The target is a TonB-dependent receptor domain-containing protein from Pseudomonadota, and the sequence used here may represent only one domain of it. The site consists mainly of β-strands. A 69-residue minibinder pairs its first strand with one of them and lays two helices across the neighbouring sheet.

Target sequence: NDLSPELTKQKEIGVKSDWLDDRLSTTLAIYELELYNRRTSDPNNPTITLLSGLQRSRGIELTAAGRITGNWYMRGGVGLQDATIDKDNNGREGKRINNVAKHNGSLFLTWKPEMGWYAETGLTLVGDRYADNRNTSVLPGYGRWDALAGFRQKDCDLRAALNNISDKTYYESATSAF

Starting binder: MNYIYLVEREYEDKNGEIFEKGAADLSDKEEEEFKKDFKKIIEVLKEYAKENGDTLILEALEELEKLLN

Predicted structure:
Amino acid sequence: NDLSPELTKQKEIGVKSDWLDDRLSTTLAIYELELYNRRTSDPNNPTITLLSGLQRSRGIELTAAGRITGNWYMRGGVGLQDATIDKDNNGREGKRINNVAKHNGSLFLTWKPEMGWYAETGLTLVGDRYADNRNTSVLPGYGRWDALAGFRQKDCDLRAALNNISDKTYYESATSAF
Amino acid sequence: MNYIYLVEREYEDKNGEIFEKGAADLSDKEEEEFKKDFKKIIEVLKEYAKENGDTLILEALEELEKLLN
Repeated sequence: NDLSPELTKQKEIGVKSDWLDDRLSTTLAIYELELYNRRTSDPNNPTITLLSGLQRSRGIELTAAGRITGNWYMRGGVGLQDATIDKDNNGREGKRINNVAKHNGSLFLTWKPEMGWYAETGLTLVGDRYADNRNTSVLPGYGRWDALAGFRQKDCDLRAALNNISDKTYYESATSAF
Repeated sequence: MNYIYLVEREYEDKNGEIFEKGAADLSDKEEEEFKKDFKKIIEVLKEYAKENGDTLILEALEELEKLLN
């Protein structure tokens, strides 16, 4: 393959902040990702591959992690992203990139004393997404509830985890049919 | 402590990072263009946030925009 590789260029600006006497850290960031040198066909000669395809994602993200009070810790984030196919010779220009939700978020809460029992639970939320780059099929949004419990002593740590506790069926991604 | 940062990176999916630049790696002209680009990105995101009714996100974007002035 003599073609140049597909590349990602990332630009980001943000603010990192500390709160609660440096126990809680947050980052608020705005970013742009460009995926360029994407393969696309030559509209005048379909046997020729051009490197003129471009996908772009712009977004804002707030993340946080740390100890909120006592033995309680949190980690999580929320995001809004606008992800589009900006250049394409195969009829997808202006479409939204598949498998990318407009909104997503997660929040995990941990109770962890120095020794003994500890537990964590969390939610992950993902909005509706298109399954395909022609935006003809929608994957419904989903939420996922996870939990972990454990018991820690001096020289050992025993854990058990439950994932997707609500037992709801959802699709994480799909391969484009066309 | 509040810490303002900027980053520019380029990478190839399967071969990893090609370069990374922070604020200290940019000339004054490059930094000015970076800020100009982000003012445009913020305006796009503000319109997008308004369309979705994301009031708190709109406020966050306005605060970040002040850092570019």

All structures and binding effects described here come from computation, not measurement. Each mutant carries one edit to the binder and is compared with the parent, the best design up to that point.

## Position 9, R to F

Binder R9, in the first strand, hydrogen-bonds to target Q10 both through backbone pairing and by a separate polar contact. Binding is evaluated for R to F at position 9, which is predicted to hurt it. F9 keeps the pairing and rests against Q10, but its ring cannot hydrogen-bond as arginine does, probably a poor trade beside a polar amide.

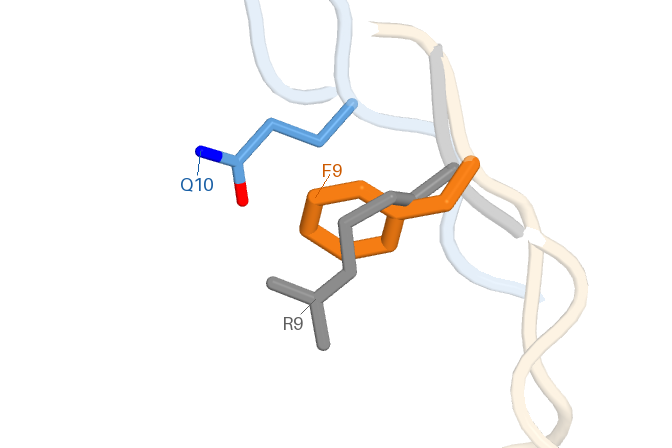
R to F at position 9 beside target Q10, with the old side chain gray, the new one orange and target residues blue. Only one of the repeated predictions is pictured each time, with dashes for its possible hydrogen bonds; the text goes by what most predictions agree on, which may be fewer bonds.

## Position 21, K to V

The edit K to V at position 21 falls in the second strand, where the lysine has no lasting contact with the target. The modelled complex is less tight than the parent's. Valine makes no lasting contact either, and the interface offers no clear explanation.

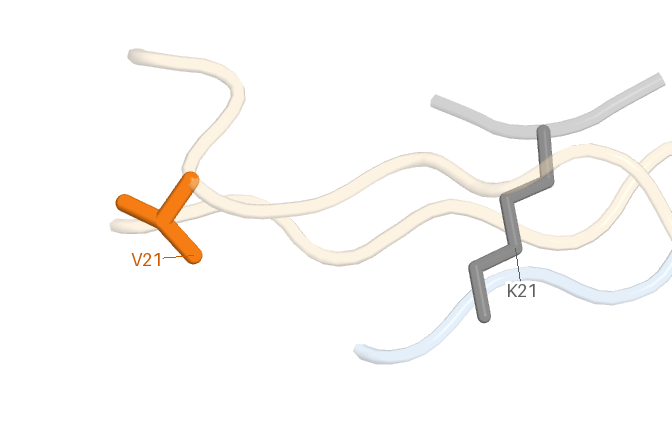
K to V at position 21, with the old binder overlaid on the new pose and no target residue near enough to draw.

## Position 7, V to A

Binder V7 pairs with the backbone of target E12. A truncation, V to A at position 7, leaves predicted binding about as it is. Alanine keeps the pairing, which seems to be this position's main contribution. Elsewhere, binder Y48 loses its hydrogen bond to target R96 without evident cost. The starting design remains the parent.

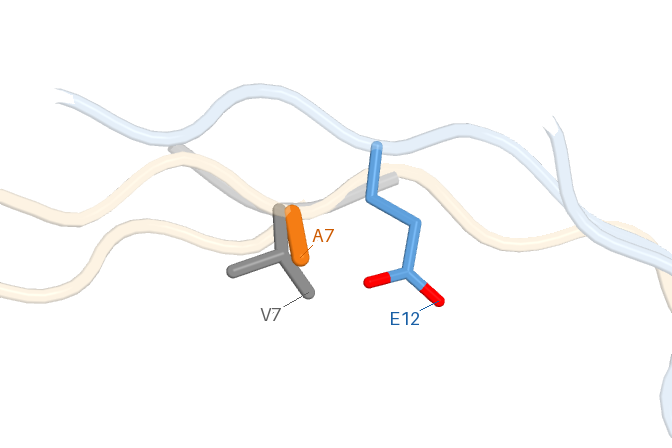
V to A at position 7, with target E12.

## Position 64, L to F

In the second helix, binder L64 lies against target L28 and I30. L to F at position 64 makes predicted binding stronger. The ring keeps both partners and reaches target I13, G14 and V15, although binder L68 loses touch with I13. A broad, flat side chain probably covers this nonpolar patch more fully. This mutant becomes the parent.

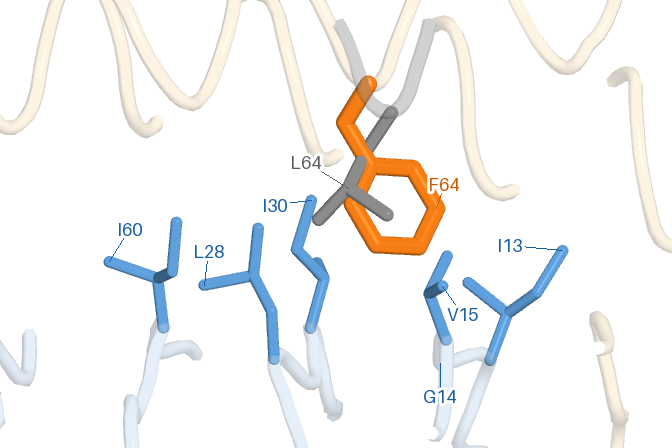
L to F at position 64, with target I13, G14, V15, L28 and I30.

## Position 57, I to M

In the new parent, I57 of the second helix touches target L80. Modelling I to M at position 57 shows that it helps binding. Methionine retains L80 and adds target I60, V78 and G79. Its longer, unbranched chain likely follows the hydrophobic surface better, especially where glycine leaves room. The edit is carried forward alongside F64.

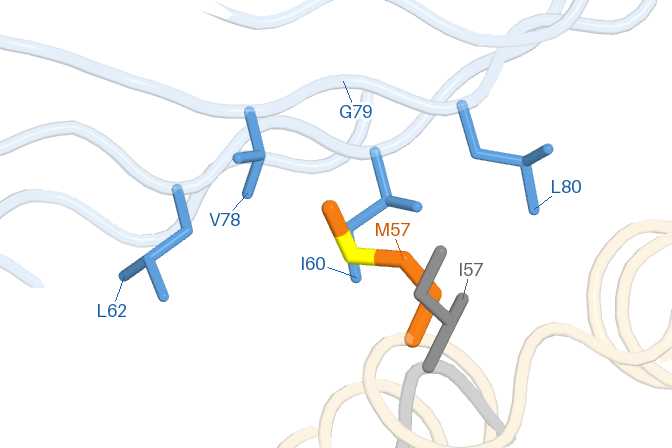
I to M at position 57, with target I60, L62, V78, G79 and L80.

## Position 60, A to L

A to L at position 60 enlarges a second-helix residue that touches target L28. The mutant is predicted to bind about as tightly as the parent. Leucine also reaches target L62, so added hydrophobic contact does not by itself guarantee a gain. The parent keeps alanine.

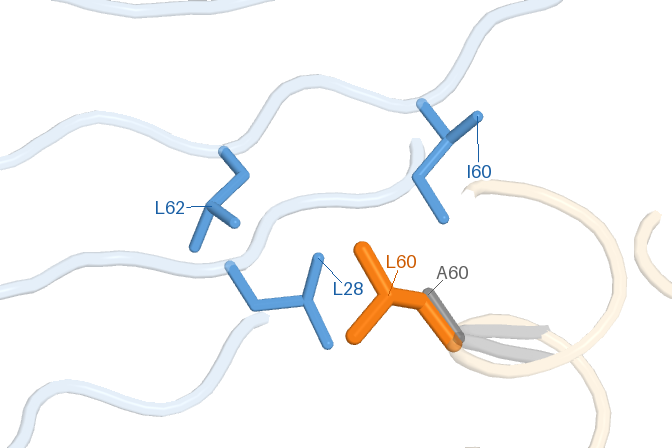
A to L at position 60, with target L28, I60 and L62.

## Position 54, D to S

Binder D54, in the loop between the helices, touches target L80 and H103 and hydrogen-bonds to the latter. Removing the charge, with D to S at position 54, leaves computed binding essentially unchanged. Serine keeps only the L80 contact, suggesting that the histidine interaction contributes little overall. The edit is not retained.

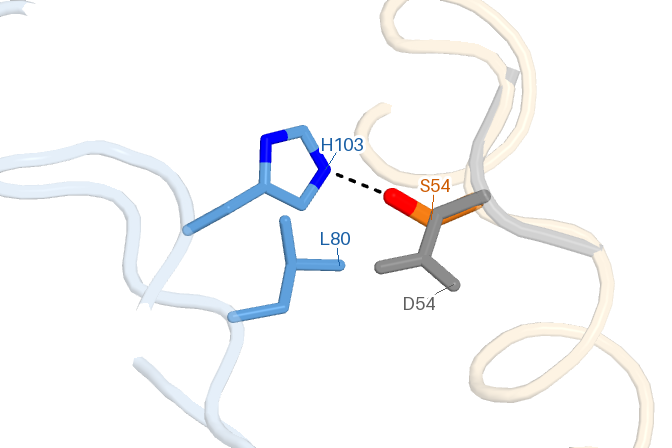
D to S at position 54, with target L80 and H103.

## Position 3, Y to Q

Binder Y3 pairs with the backbone of target K16 and also leans against that residue. Y to Q at position 3 makes no appreciable difference to predicted binding. Glutamine gives up the packing but preserves the pairing, so the ring appears dispensable. The parent stands.

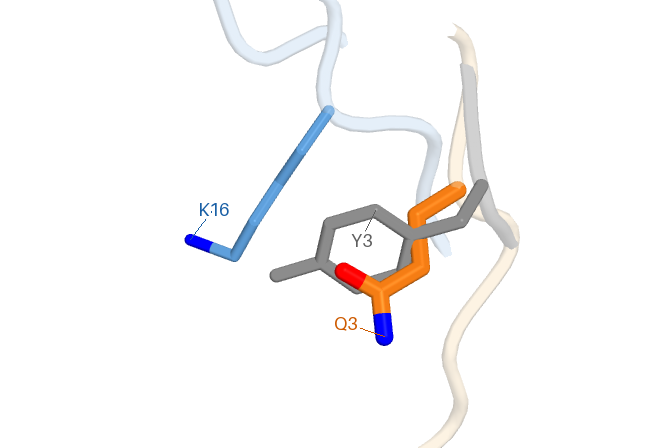
Y to Q at position 3, with target K16.

## Position 45, L to Q

In the first helix, binder L45 sits over target R58 and G59. When L to Q at position 45 is evaluated, it hurts predicted binding severely. Glutamine keeps R58 but loses G59, and the salt bridge from binder E8 to target K9 also disappears. Leucine probably fills the space above the glycine, where an amide would be shielded from water without a hydrogen-bond partner.

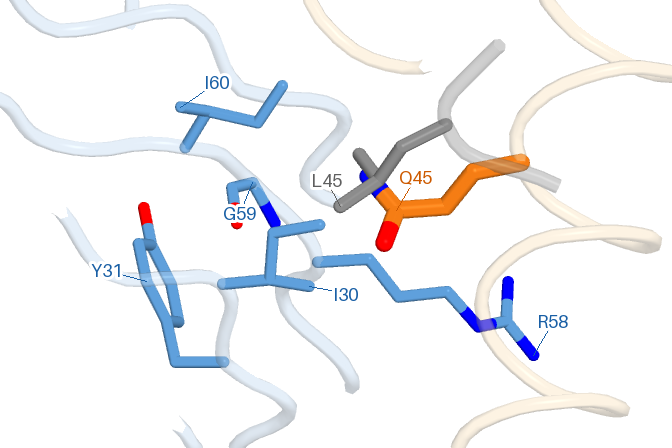
L to Q at position 45, with target I30, Y31, R58, G59 and I60.

## Position 2, N to K

N to K at position 2 replaces a residue that touches and hydrogen-bonds to target S17. The computed complex is about as tight as the parent's. Lysine lies against target V15 instead. Either the exchange is even or neither contact matters much at this end of the strand. The parent is unchanged.

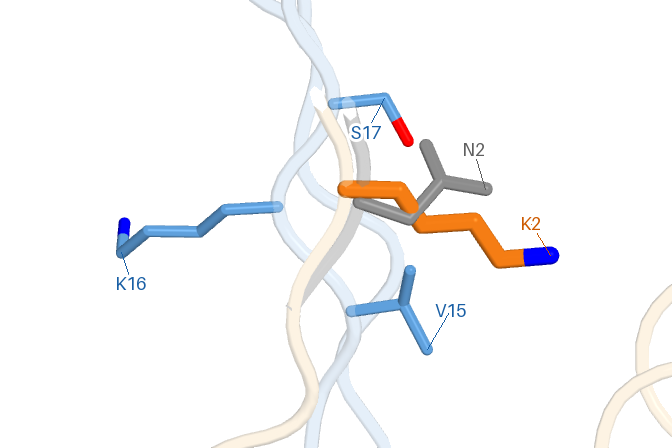
N to K at position 2, with target V15, K16 and S17.

## Position 5, Y to S

Binder Y5 covers target E12, G14, K16 and T27, hydrogen-bonds to E12 and pairs with the G14 backbone. Removing its ring, with Y to S at position 5, weakens predicted binding. Serine holds only the backbone pairing. Because glycine has no side chain, it likely leaves a hollow that tyrosine covers and serine cannot.

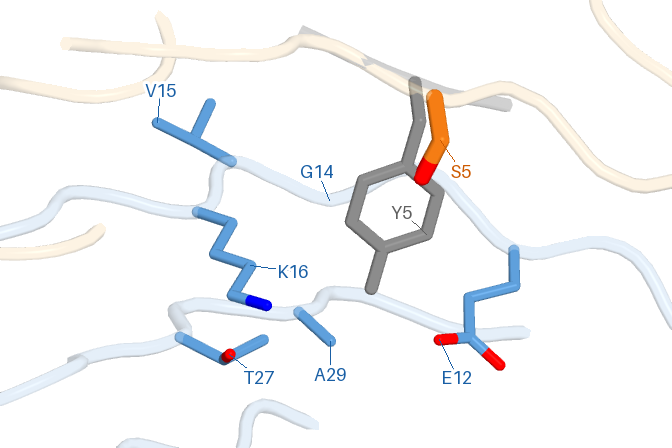
Y to S at position 5, with target E12, G14, K16 and T27.

## Position 44, V to A

Binder V44, in the first helix, only grazes target R58. V to A at position 44 makes modelled binding little different. Alanine settles against R58 while several contacts shift elsewhere, suggesting that valine's extra bulk is not needed. The edit is not kept.

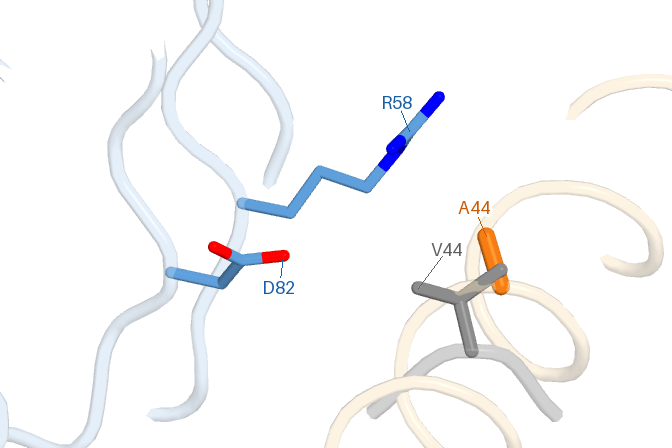
V to A at position 44, with target R58 and D82.

## Position 5, Y to N

The parent's Y5 still spans target E12, G14, K16 and T27. Binding is computed for Y to N at position 5, which hurts it. Like serine, asparagine retains only the backbone bond to G14. A small polar group apparently cannot stand in for the ring's surface.

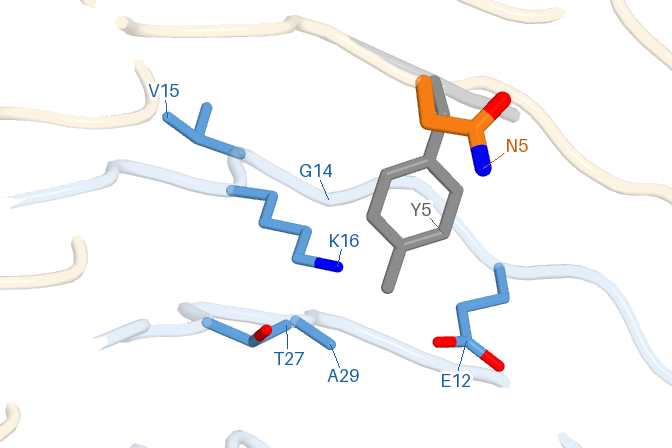
Y to N at position 5, with target E12, G14, K16 and T27.

## Position 48, Y to V

Y to V at position 48 replaces a first-helix ring that touches target L80, Q81, D82 and K102 and hydrogen-bonds to target R96 and the Q81 backbone. The mutant is expected to bind less tightly than the parent. Valine reaches only L80 and D82 and forms neither hydrogen bond. Lost reach and lost polarity may both matter, and this edit cannot separate them.

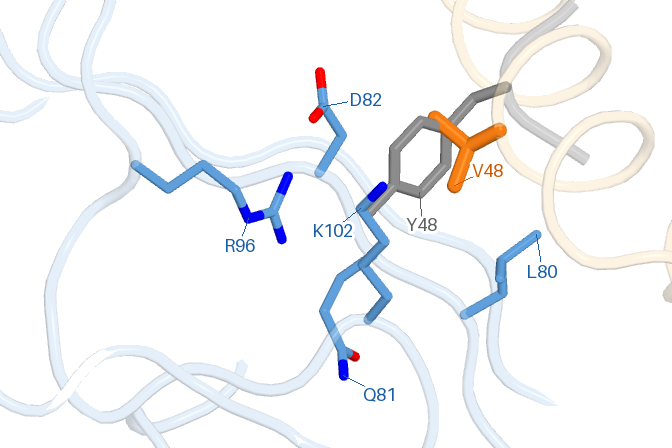
Y to V at position 48, with target L80, Q81, D82, R96 and K102.

## Position 38, F to Y

From the first helix, binder F38 nestles among target K11, E12, I13, I30 and Y31. Adding a hydroxyl, with F to Y at position 38, weakens binding in the model. Of those partners, tyrosine keeps only I13. The site probably fits phenylalanine closely, with neither room nor a partner for the extra oxygen.

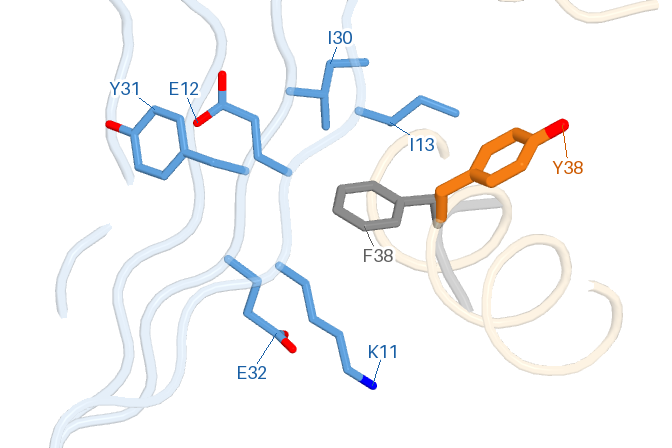
F to Y at position 38, with target K11, E12, I13, I30 and Y31.

## Position 41, I to Q

One helical turn along, binder I41 rests against target E32 and R58. I to Q at position 41 makes predicted binding weaker. Glutamine hydrogen-bonds to R58 but loses the packing, and the salt bridge from binder D37 to target K11 is lost too. Charged residues have nonpolar stems, and covering them seems to be worth more here than the new bond.

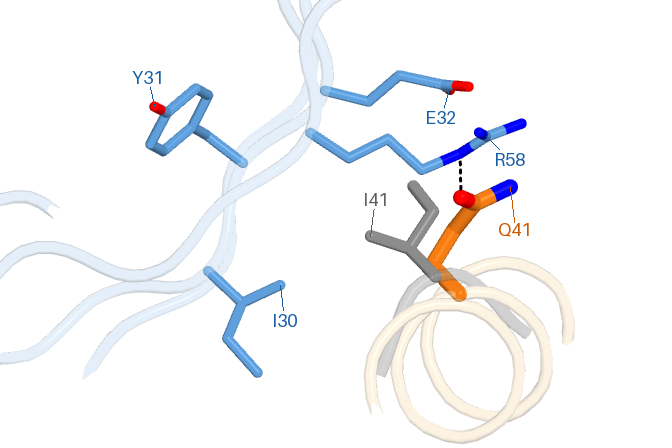
I to Q at position 41, with target I30, Y31, E32 and R58.

## Position 5, Y to F

Binder Y5 both hydrogen-bonds to target E12 and lies across the surface around target G14. Binding is evaluated for Y to F at position 5, which is predicted neither to help nor to hurt appreciably. Phenylalanine loses the E12 hydrogen bond but keeps the pairing and packing, and also touches target I13 and V15. Taken with the serine and asparagine mutants, this points to the ring as the important feature. The parent keeps tyrosine.

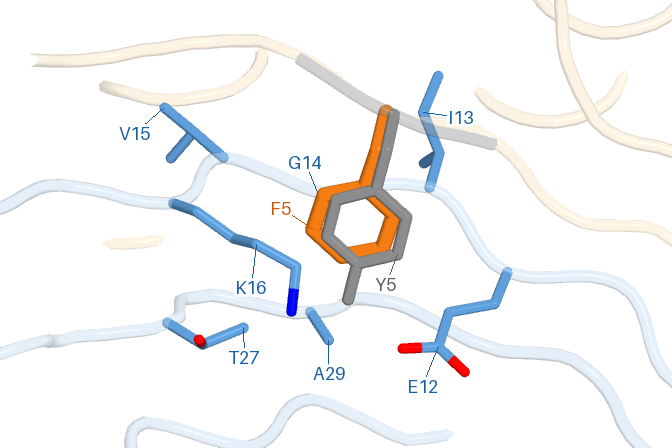
Y to F at position 5, with target E12, I13, G14, V15, K16 and T27.

## The resulting design

The best design combines L to F at position 64 with I to M at position 57. It is predicted to bind far better than the starting binder, and its interface is modelled with confidence.

Final binder: MNYIYLVEREYEDKNGEIFEKGAADLSDKEEEEFKKDFKKIIEVLKEYAKENGDTLMLEALEEFEKLLN

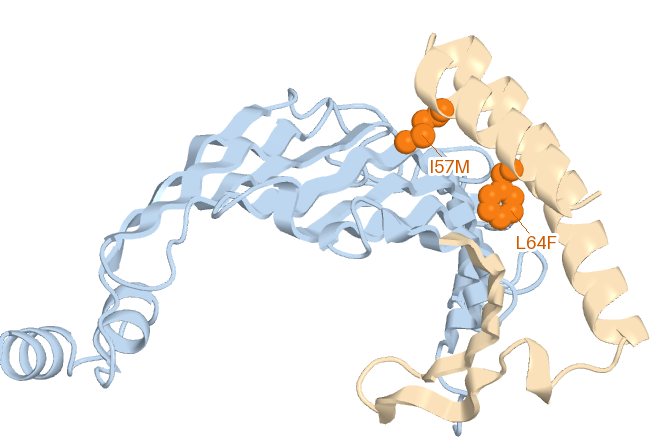
The final complex, with the target pale blue, the binder pale orange and the side chains that differ from the start as orange spheres.

## What this target wants

The modelled interface rests on a binder strand paired with the target backbone from T8 to D18. Along it, the predictions favor an aromatic ring over small polar residues at binder position 5, and arginine over phenylalanine at 9. Positions 2, 3 and 7 tolerate the edits tried, as do 44, 54 and 60 elsewhere. Away from the interface, lysine is favored over valine at 21, for reasons that remain unclear.

Across the sheet, the predictions favor closely fitted, largely nonpolar binder side chains: phenylalanine at 38, aliphatic residues at 41 and 45, the long reach of tyrosine at 48, flexible methionine at 57 and a broad ring at 64. They argue against shrinking position 48, adding a hydroxyl at 38, and placing a polar amide at 41 or, above all, at 45.